Side chain changes in a minibinder against KaiB

The target is the circadian clock protein KaiB: MSDDKGLEKGQAPDEGAEADLDPNHYHLRLYVAGQTAKSLAATANLRRFCEEHLAGRYDIEVIDLMKNPKLAAGDQILAIPTLVRRLPSPLKRIIGDLSNTEKVLVGLDIRPKDAP

The starting binder is a helical minibinder of 71 residues: SPDAEALAAFIKFLEPAAKQNPGSAEVARNLKKIAEGSGTRKEALAGLKKYLAEQGLDFENYQVVVLRYLQ

Predicted starting complex, target first:
Amino acid sequence: MSDDKGLEKGQAPDEGAEADLDPNHYHLRLYVAGQTAKSLAATANLRRFCEEHLAGRYDIEVIDLMKNPKLAAGDQILAIPTLVRRLPSPLKRIIGDLSNTEKVLVGLDIRPKDAP
Amino acid sequence: SPDAEALAAFIKFLEPAAKQNPGSAEVARNLKKIAEGSGTRKEALAGLKKYLAEQGLDFENYQVVVLRYLQ
Repeated sequence: MSDDKGLEKGQAPDEGAEADLDPNHYHLRLYVAGQTAKSLAATANLRRFCEEHLAGRYDIEVIDLMKNPKLAAGDQILAIPTLVRRLPSPLKRIIGDLSNTEKVLVGLDIRPKDAP
Repeated sequence: SPDAEALAAFIKFLEPAAKQNPGSAEVARNLKKIAEGSGTRKEALAGLKKYLAEQGLDFENYQVVVLRYLQ
């Protein structure tokens, strides 16, 4: 699904250290609970959003709290589904099924690709 | 009591979130205050639902996590 192959991730000696600091590359986690309709909708909406607005400059990690229940406490997840922008700093969070594109853009403070 | 044990576990779960991110920390802090002021799980759940509604937040998004402790 994600096409961010390990080839360009972090194995060039200098570029690996700088990849996580790119202010135009978004590191996203989506916390879901099993294969419910809401979890599946959030996942599909996120992938569509990222291809439309962040093409070539994102990665997504989907965390299923039914498979890893202790991560809810460890990652302080109060609501499901929750989308977290881990990078660029600071952390941003959006709760819900991510169906409202404008709310996701604003809530994650996504910069258009062609803006400085 | 079972209520006291469940409320204590919920409060303990909320502690780290109450200290993180200003926005998420506010919700966690207020849920913790509600739980601390409640004598039963039923009372805590009712107060939590009222608080979330007052904030314009949808309880449906919180219920998977919350009901693990308060039901």

The site centres on a KaiB loop running from Q76 to I80, which offers the hydrophobic side chain of L78 along with polar groups for hydrogen bonding. From the binder's first helix, F13 rests against target A73 and L78, while P16, A17 and Q20 gather around target Q76, with Q20 forming a hydrogen bond. From the fourth helix, Y62 covers target L78 and A79, and V65 also meets L78. Binder E60 forms a salt bridge with target K38. Binder N61 hydrogen bonds to the same lysine, touches target I95 and pairs its backbone with that of target I80.

All structures and binding effects here are computed rather than measured, and they may be mistaken. Each design is compared with the parent sequence, meaning the best one found up to that point.

Does F13V sacrifice binding strength? Yes, predicted strength drops. In the parent sequence, this phenylalanine extends from the first helix to target A73 and L78. With valine, the binder cannot be placed reliably on KaiB, so there are no new contacts to inspect. The short, branched side chain may simply be unable to cover what the ring covers.

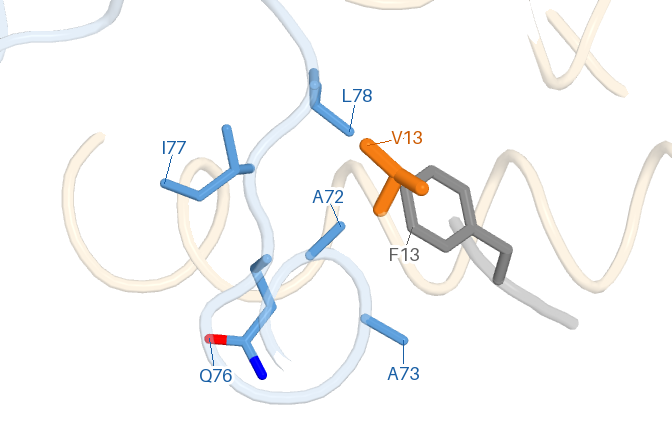
F13V is overlaid on the parent's pose near target A73 and L78, with the old side chain gray, the new one orange and target residues blue. The close-ups each come from a single predicted structure, whose polar contacts are dashed; the discussion ignores those that don't recur across predictions.

Does F13W impair binding to the target? Yes, binding is predicted to suffer. Tryptophan keeps an aromatic ring at the position facing target A73 and L78, yet it too yields no dependable bound structure. Since a smaller and a larger residue both do worse, the space plausibly suits the shape of phenylalanine. F13 stays.

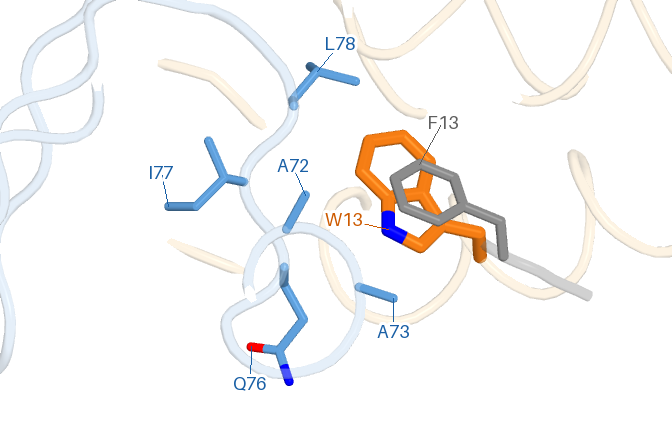
F13W is shown with target A72, A73, Q76 and L78.

Does the A28V design lose or gain affinity relative to the parent sequence? It loses predicted affinity. A28, in the binder's second helix, only grazes target L78, and with valine the placement of the binder becomes uncertain. The added methyl groups may crowd their neighbours, or valine's lower preference for helices may matter. The alanine is kept.

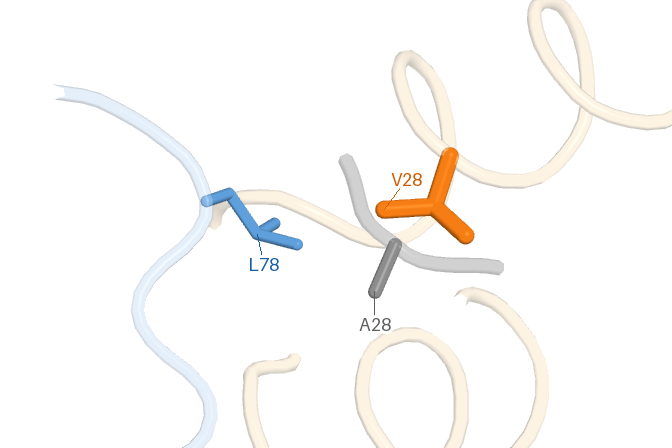
A28V is shown beside target L78.

Does the V27F design bind KaiB more tightly than the parent sequence? No, its modelled binding is weaker. Binder V27 also lies in the second helix, just within reach of target L78. Phenylalanine gives no trustworthy complex, perhaps because there is too little room for a ring. The starting binder remains the parent sequence.

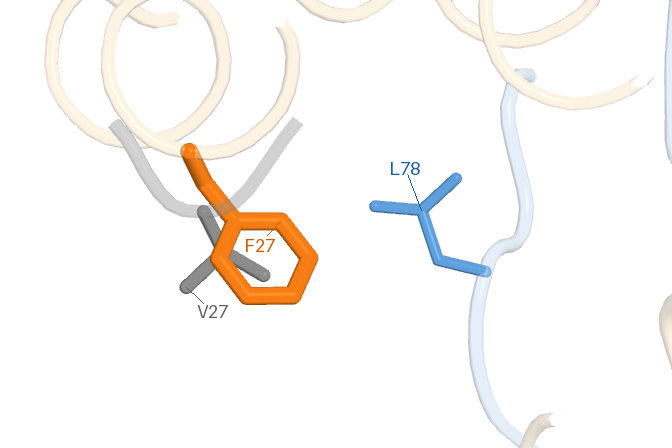
V27F is overlaid on the parent's pose next to target L78.

Would N61D+R68H bind the target better or worse than the parent sequence? Far better, according to the prediction. Both changes lie in the fourth helix. D61 keeps the backbone hydrogen bond to target I80 and gives up the contact with I95, while its negative charge turns the hydrogen bond with target K38 into a salt bridge. H68 settles against target P69, where arginine had no lasting partner.

The rest of the interface shifts too. Binder L14 and L31 reach target L78 and binder V64 meets target L65, while F13 leaves L78 and E60 loses its salt bridge to K38. The wider hydrophobic contact could explain the gain, but neither change can be credited alone. Both are carried forward.

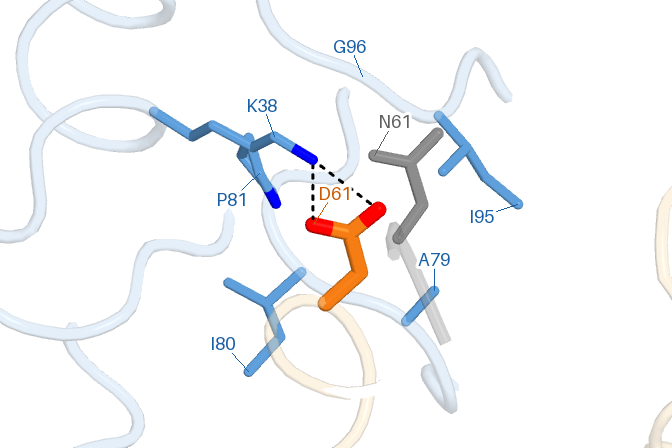
N61D is shown with target K38, I80 and I95.

Does G23E damage the interface? No, it is expected to benefit binding greatly. The glycine, in the loop after the binder's first helix, has no stable contact with KaiB, whereas glutamate lies against target R93. Nearby, binder Q20 gains a backbone hydrogen bond to R93, and binder N21 touches R93 and hydrogen bonds to the backbone of target Q76. Binder P16 lets go of Q76.

An acidic side chain suits the neighbourhood of an arginine, although no salt bridge appears here. The benefit may come from engaging the whole loop. E23 joins the parent sequence.

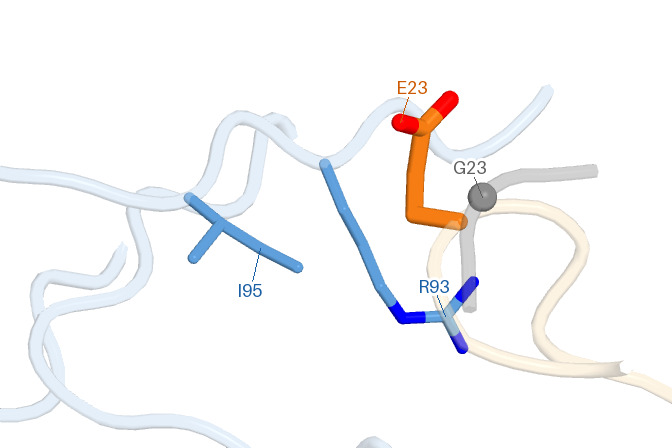
G23E is shown with target R93 and I95.

Does A17V cost binding strength? No, predicted strength improves. Alanine at this first-helix position touches only target Q76. Valine keeps that contact and extends to target L78, and binder E23 now also meets target I95. A little extra hydrocarbon probably fills a gap beside the leucine. This design becomes the parent sequence.

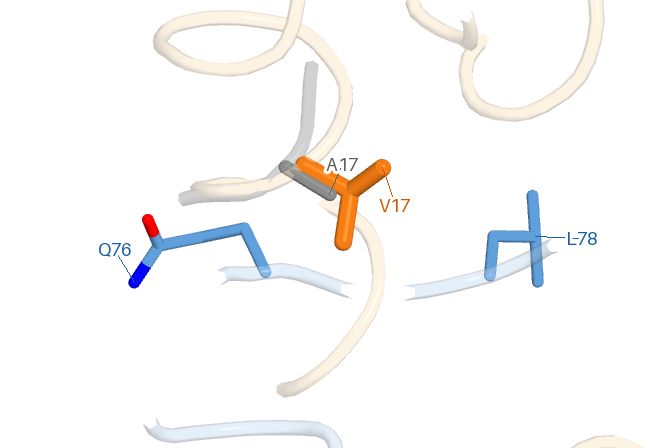
A17V is shown with target Q76 and L78.

Does V17N impair binding to KaiB? Yes, modelled binding is impaired. Asparagine stays against target Q76 and adds a hydrogen bond to its backbone, but it loses target L78. Binder V27 also leaves L78, and binder Q20 leaves Q76. A polar group must shed water to bond at an interface, so the new bond may not repay the lost hydrophobic contact. V17 is retained.

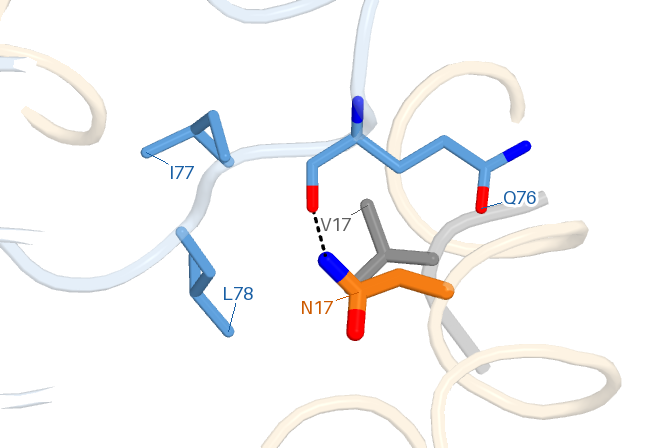
V17N is shown with target Q76, I77 and L78.

Does Y62F lose or gain affinity against the parent sequence? Neither loss nor gain is predicted. Either ring, projecting from the fourth helix, covers target L78 and A79. Elsewhere, binder V64 picks up target A33 and binder V65 loses L78. The ring seems to do the work here, with little help from the hydroxyl. With no advantage to the change, Y62 stays.

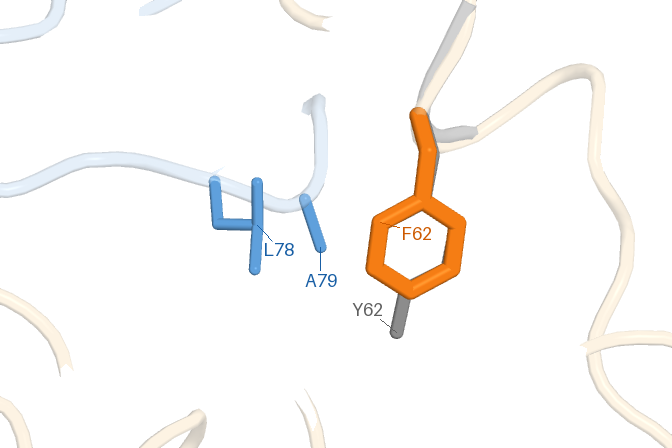
Y62F is shown with target L78 and A79.

Does the S24W design hold the target more tightly than the parent sequence? No, computed binding is weaker. The small loop serine touches target L78, whereas tryptophan spreads across target I77, L78, A79, T82, R93 and I95. Binder F13 trades target A72 for L78. Binder Q20 and N21 form new hydrogen bonds to target Q76, but Q20 loses its backbone bond to R93 and N21 its bond to the Q76 backbone.

A broader footprint is therefore no guarantee of improvement. The bulky ring may push the loop out of a more favorable arrangement, and the change is dropped.

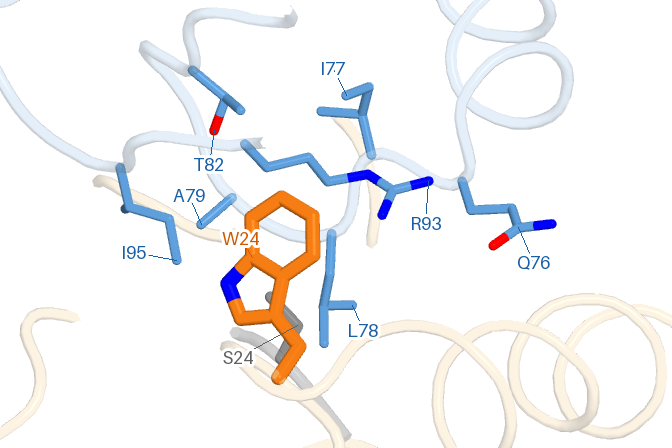
S24W is shown with target I77, L78, A79, T82, R93 and I95.

Would D58W bind better or worse than the parent sequence? Neither, as the prediction is about the same. D58, in a loop ahead of the binder's fourth helix, forms a salt bridge with target K38, which tryptophan merely brushes. That bridge appears dispensable, possibly because binder D61 also pairs with the lysine. The parent sequence keeps D58.

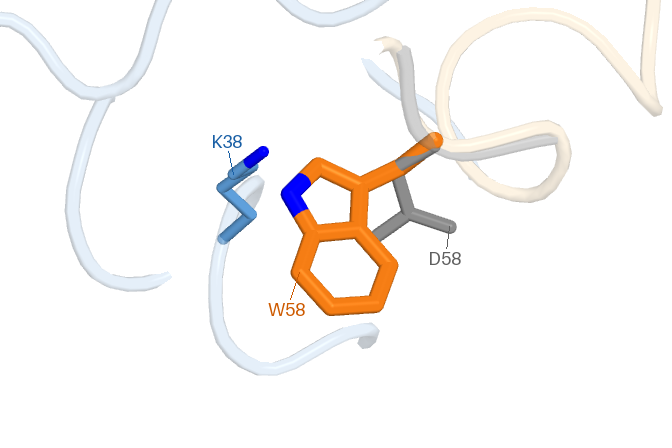
D58W is shown beside target K38.

Does V27T damage the interface with KaiB? No, binding is expected to hold. Threonine has nearly the shape of valine and maintains the contact with target L78, though binder V65 loses its own. Set beside the weaker prediction for phenylalanine, this suggests that size matters more at position 27 than strict hydrophobicity. V27 remains.

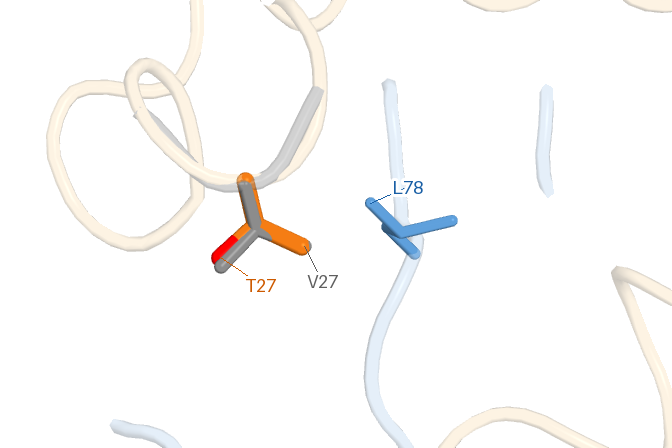
V27T is shown beside target L78.

Does D61M sacrifice binding strength? No, predicted strength is preserved. Methionine cannot form the salt bridge with target K38, but it lies along that lysine, adds side chain contact with target I80 and keeps the backbone hydrogen bond to I80. Charge thus seems optional here, perhaps because a flexible nonpolar chain can make up for it. D61 stays in the parent sequence.

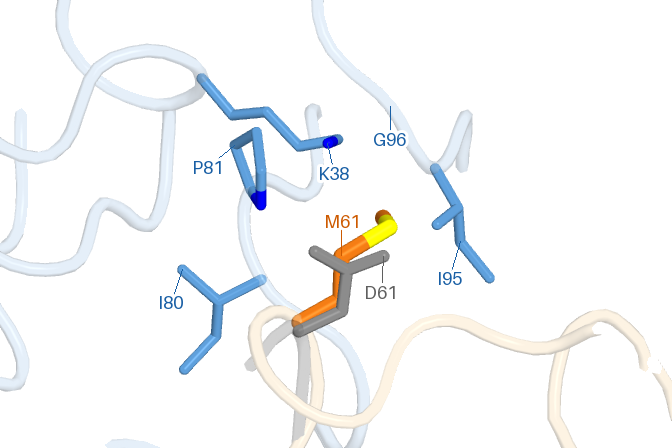
D61M is shown with target K38, I80 and I95.

Does D61W impair binding to the target? Yes, predicted binding is severely impaired. Aspartate holds both target K38 and the backbone of I80, while the tryptophan design has no reliable bound arrangement. Lost charge alone is an unlikely cause, since methionine is tolerated. More plausibly, the rigid double ring does not fit where the two backbones approach closely. The change is set aside.

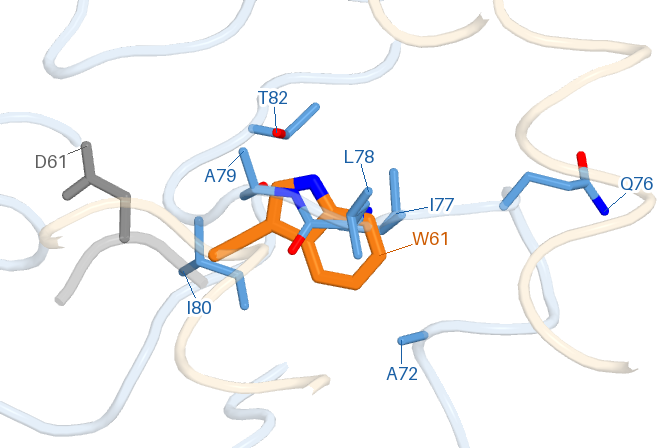
D61W is overlaid on the parent's pose with target L78, A79, I80 and T82.

Does Q20N lose or gain affinity relative to the parent sequence? Computed affinity stays about level. Shortening this first-helix side chain removes its contact with target Q76, while the backbone hydrogen bond to target R93 survives. The side chain's touch on Q76 appears to contribute little. Q20 is kept.

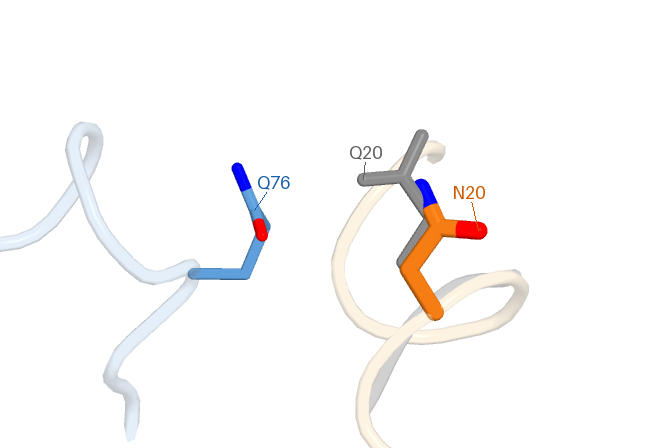
Q20N is shown beside target Q76.

Does E23D+V64A bind more tightly than the parent sequence? No, it is predicted to bind more weakly. In the binder's loop, aspartate keeps the charge of glutamate and the contact with target I95, but no longer reaches R93. In the fourth helix, valine sits against target L65, M66 and I80, whereas alanine only skims A33, L65, M66 and P69. Either shortening, or both, could account for the loss, and neither is carried forward.

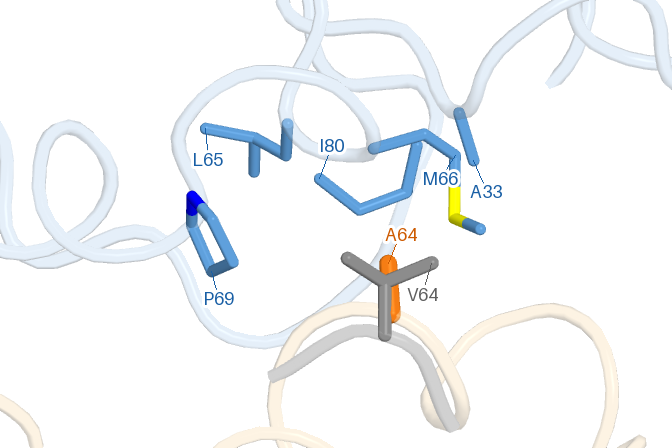
V64A is shown with target A33, L65, M66, P69 and I80.

Would E23F bind KaiB better or worse than the parent sequence? Far worse, by prediction. Glutamate lies against target R93 and I95, but with phenylalanine no credible complex emerges, so contacts cannot settle the cause. A bulky, uncharged ring may be a poor substitute for a flexible acid beside the arginine. E23 is retained.

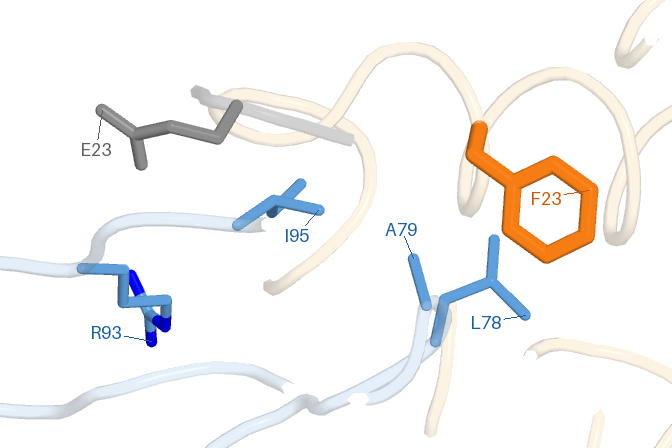
E23F is overlaid on the parent's pose with target L78, A79, R93 and I95.

The best design overall is A17V+G23E+N61D+R68H, which has a confidently modelled interface and is predicted to bind far better than the start: SPDAEALAAFIKFLEPVAKQNPESAEVARNLKKIAEGSGTRKEALAGLKKYLAEQGLDFEDYQVVVLHYLQ

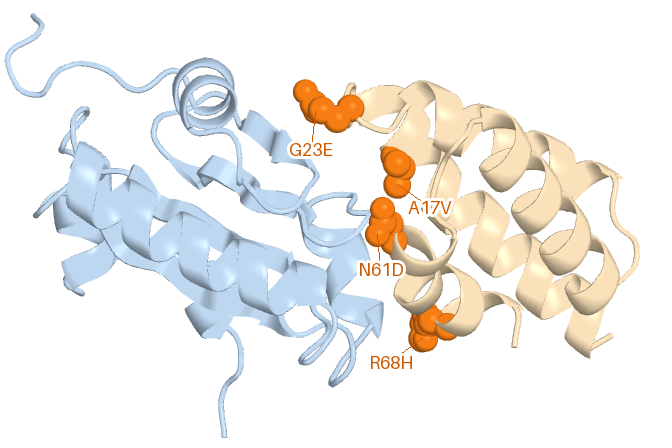
The whole final complex is shown with the target pale blue, the binder pale orange and the side chains that differ from the start as orange spheres.

The predictions favor a binder that surrounds target L78 with closely fitting, mostly nonpolar side chains, here L14, V17, S24, V27, L31, Y62 and V65. Valine does better at position 17 than alanine or asparagine. Position 27 accepts valine or threonine, and position 62 accepts tyrosine or phenylalanine. Beside target A73, phenylalanine is the preferred residue at binder position 13, as judged in the starting design.

Around that centre, the predictions favor glutamate at binder position 23, against target R93 and I95, with its neighbours making backbone hydrogen bonds involving R93 and Q76. In the fourth helix, they favor aspartate or methionine at position 61, with the backbone bonded to target I80. V64 against target L65 and M66, and H68 against target P69 and K70, belong to the best arrangement, though neither is tested alone. The salt bridges from D58 and D61 to target K38 each appear replaceable.

What the predictions mainly discourage is added bulk near the centre of the site: tryptophan at binder positions 13, 24 or 61, phenylalanine at 23 or 27, and even valine at 28. They favor side chains just large enough to reach KaiB while leaving the backbone hydrogen bonds in place.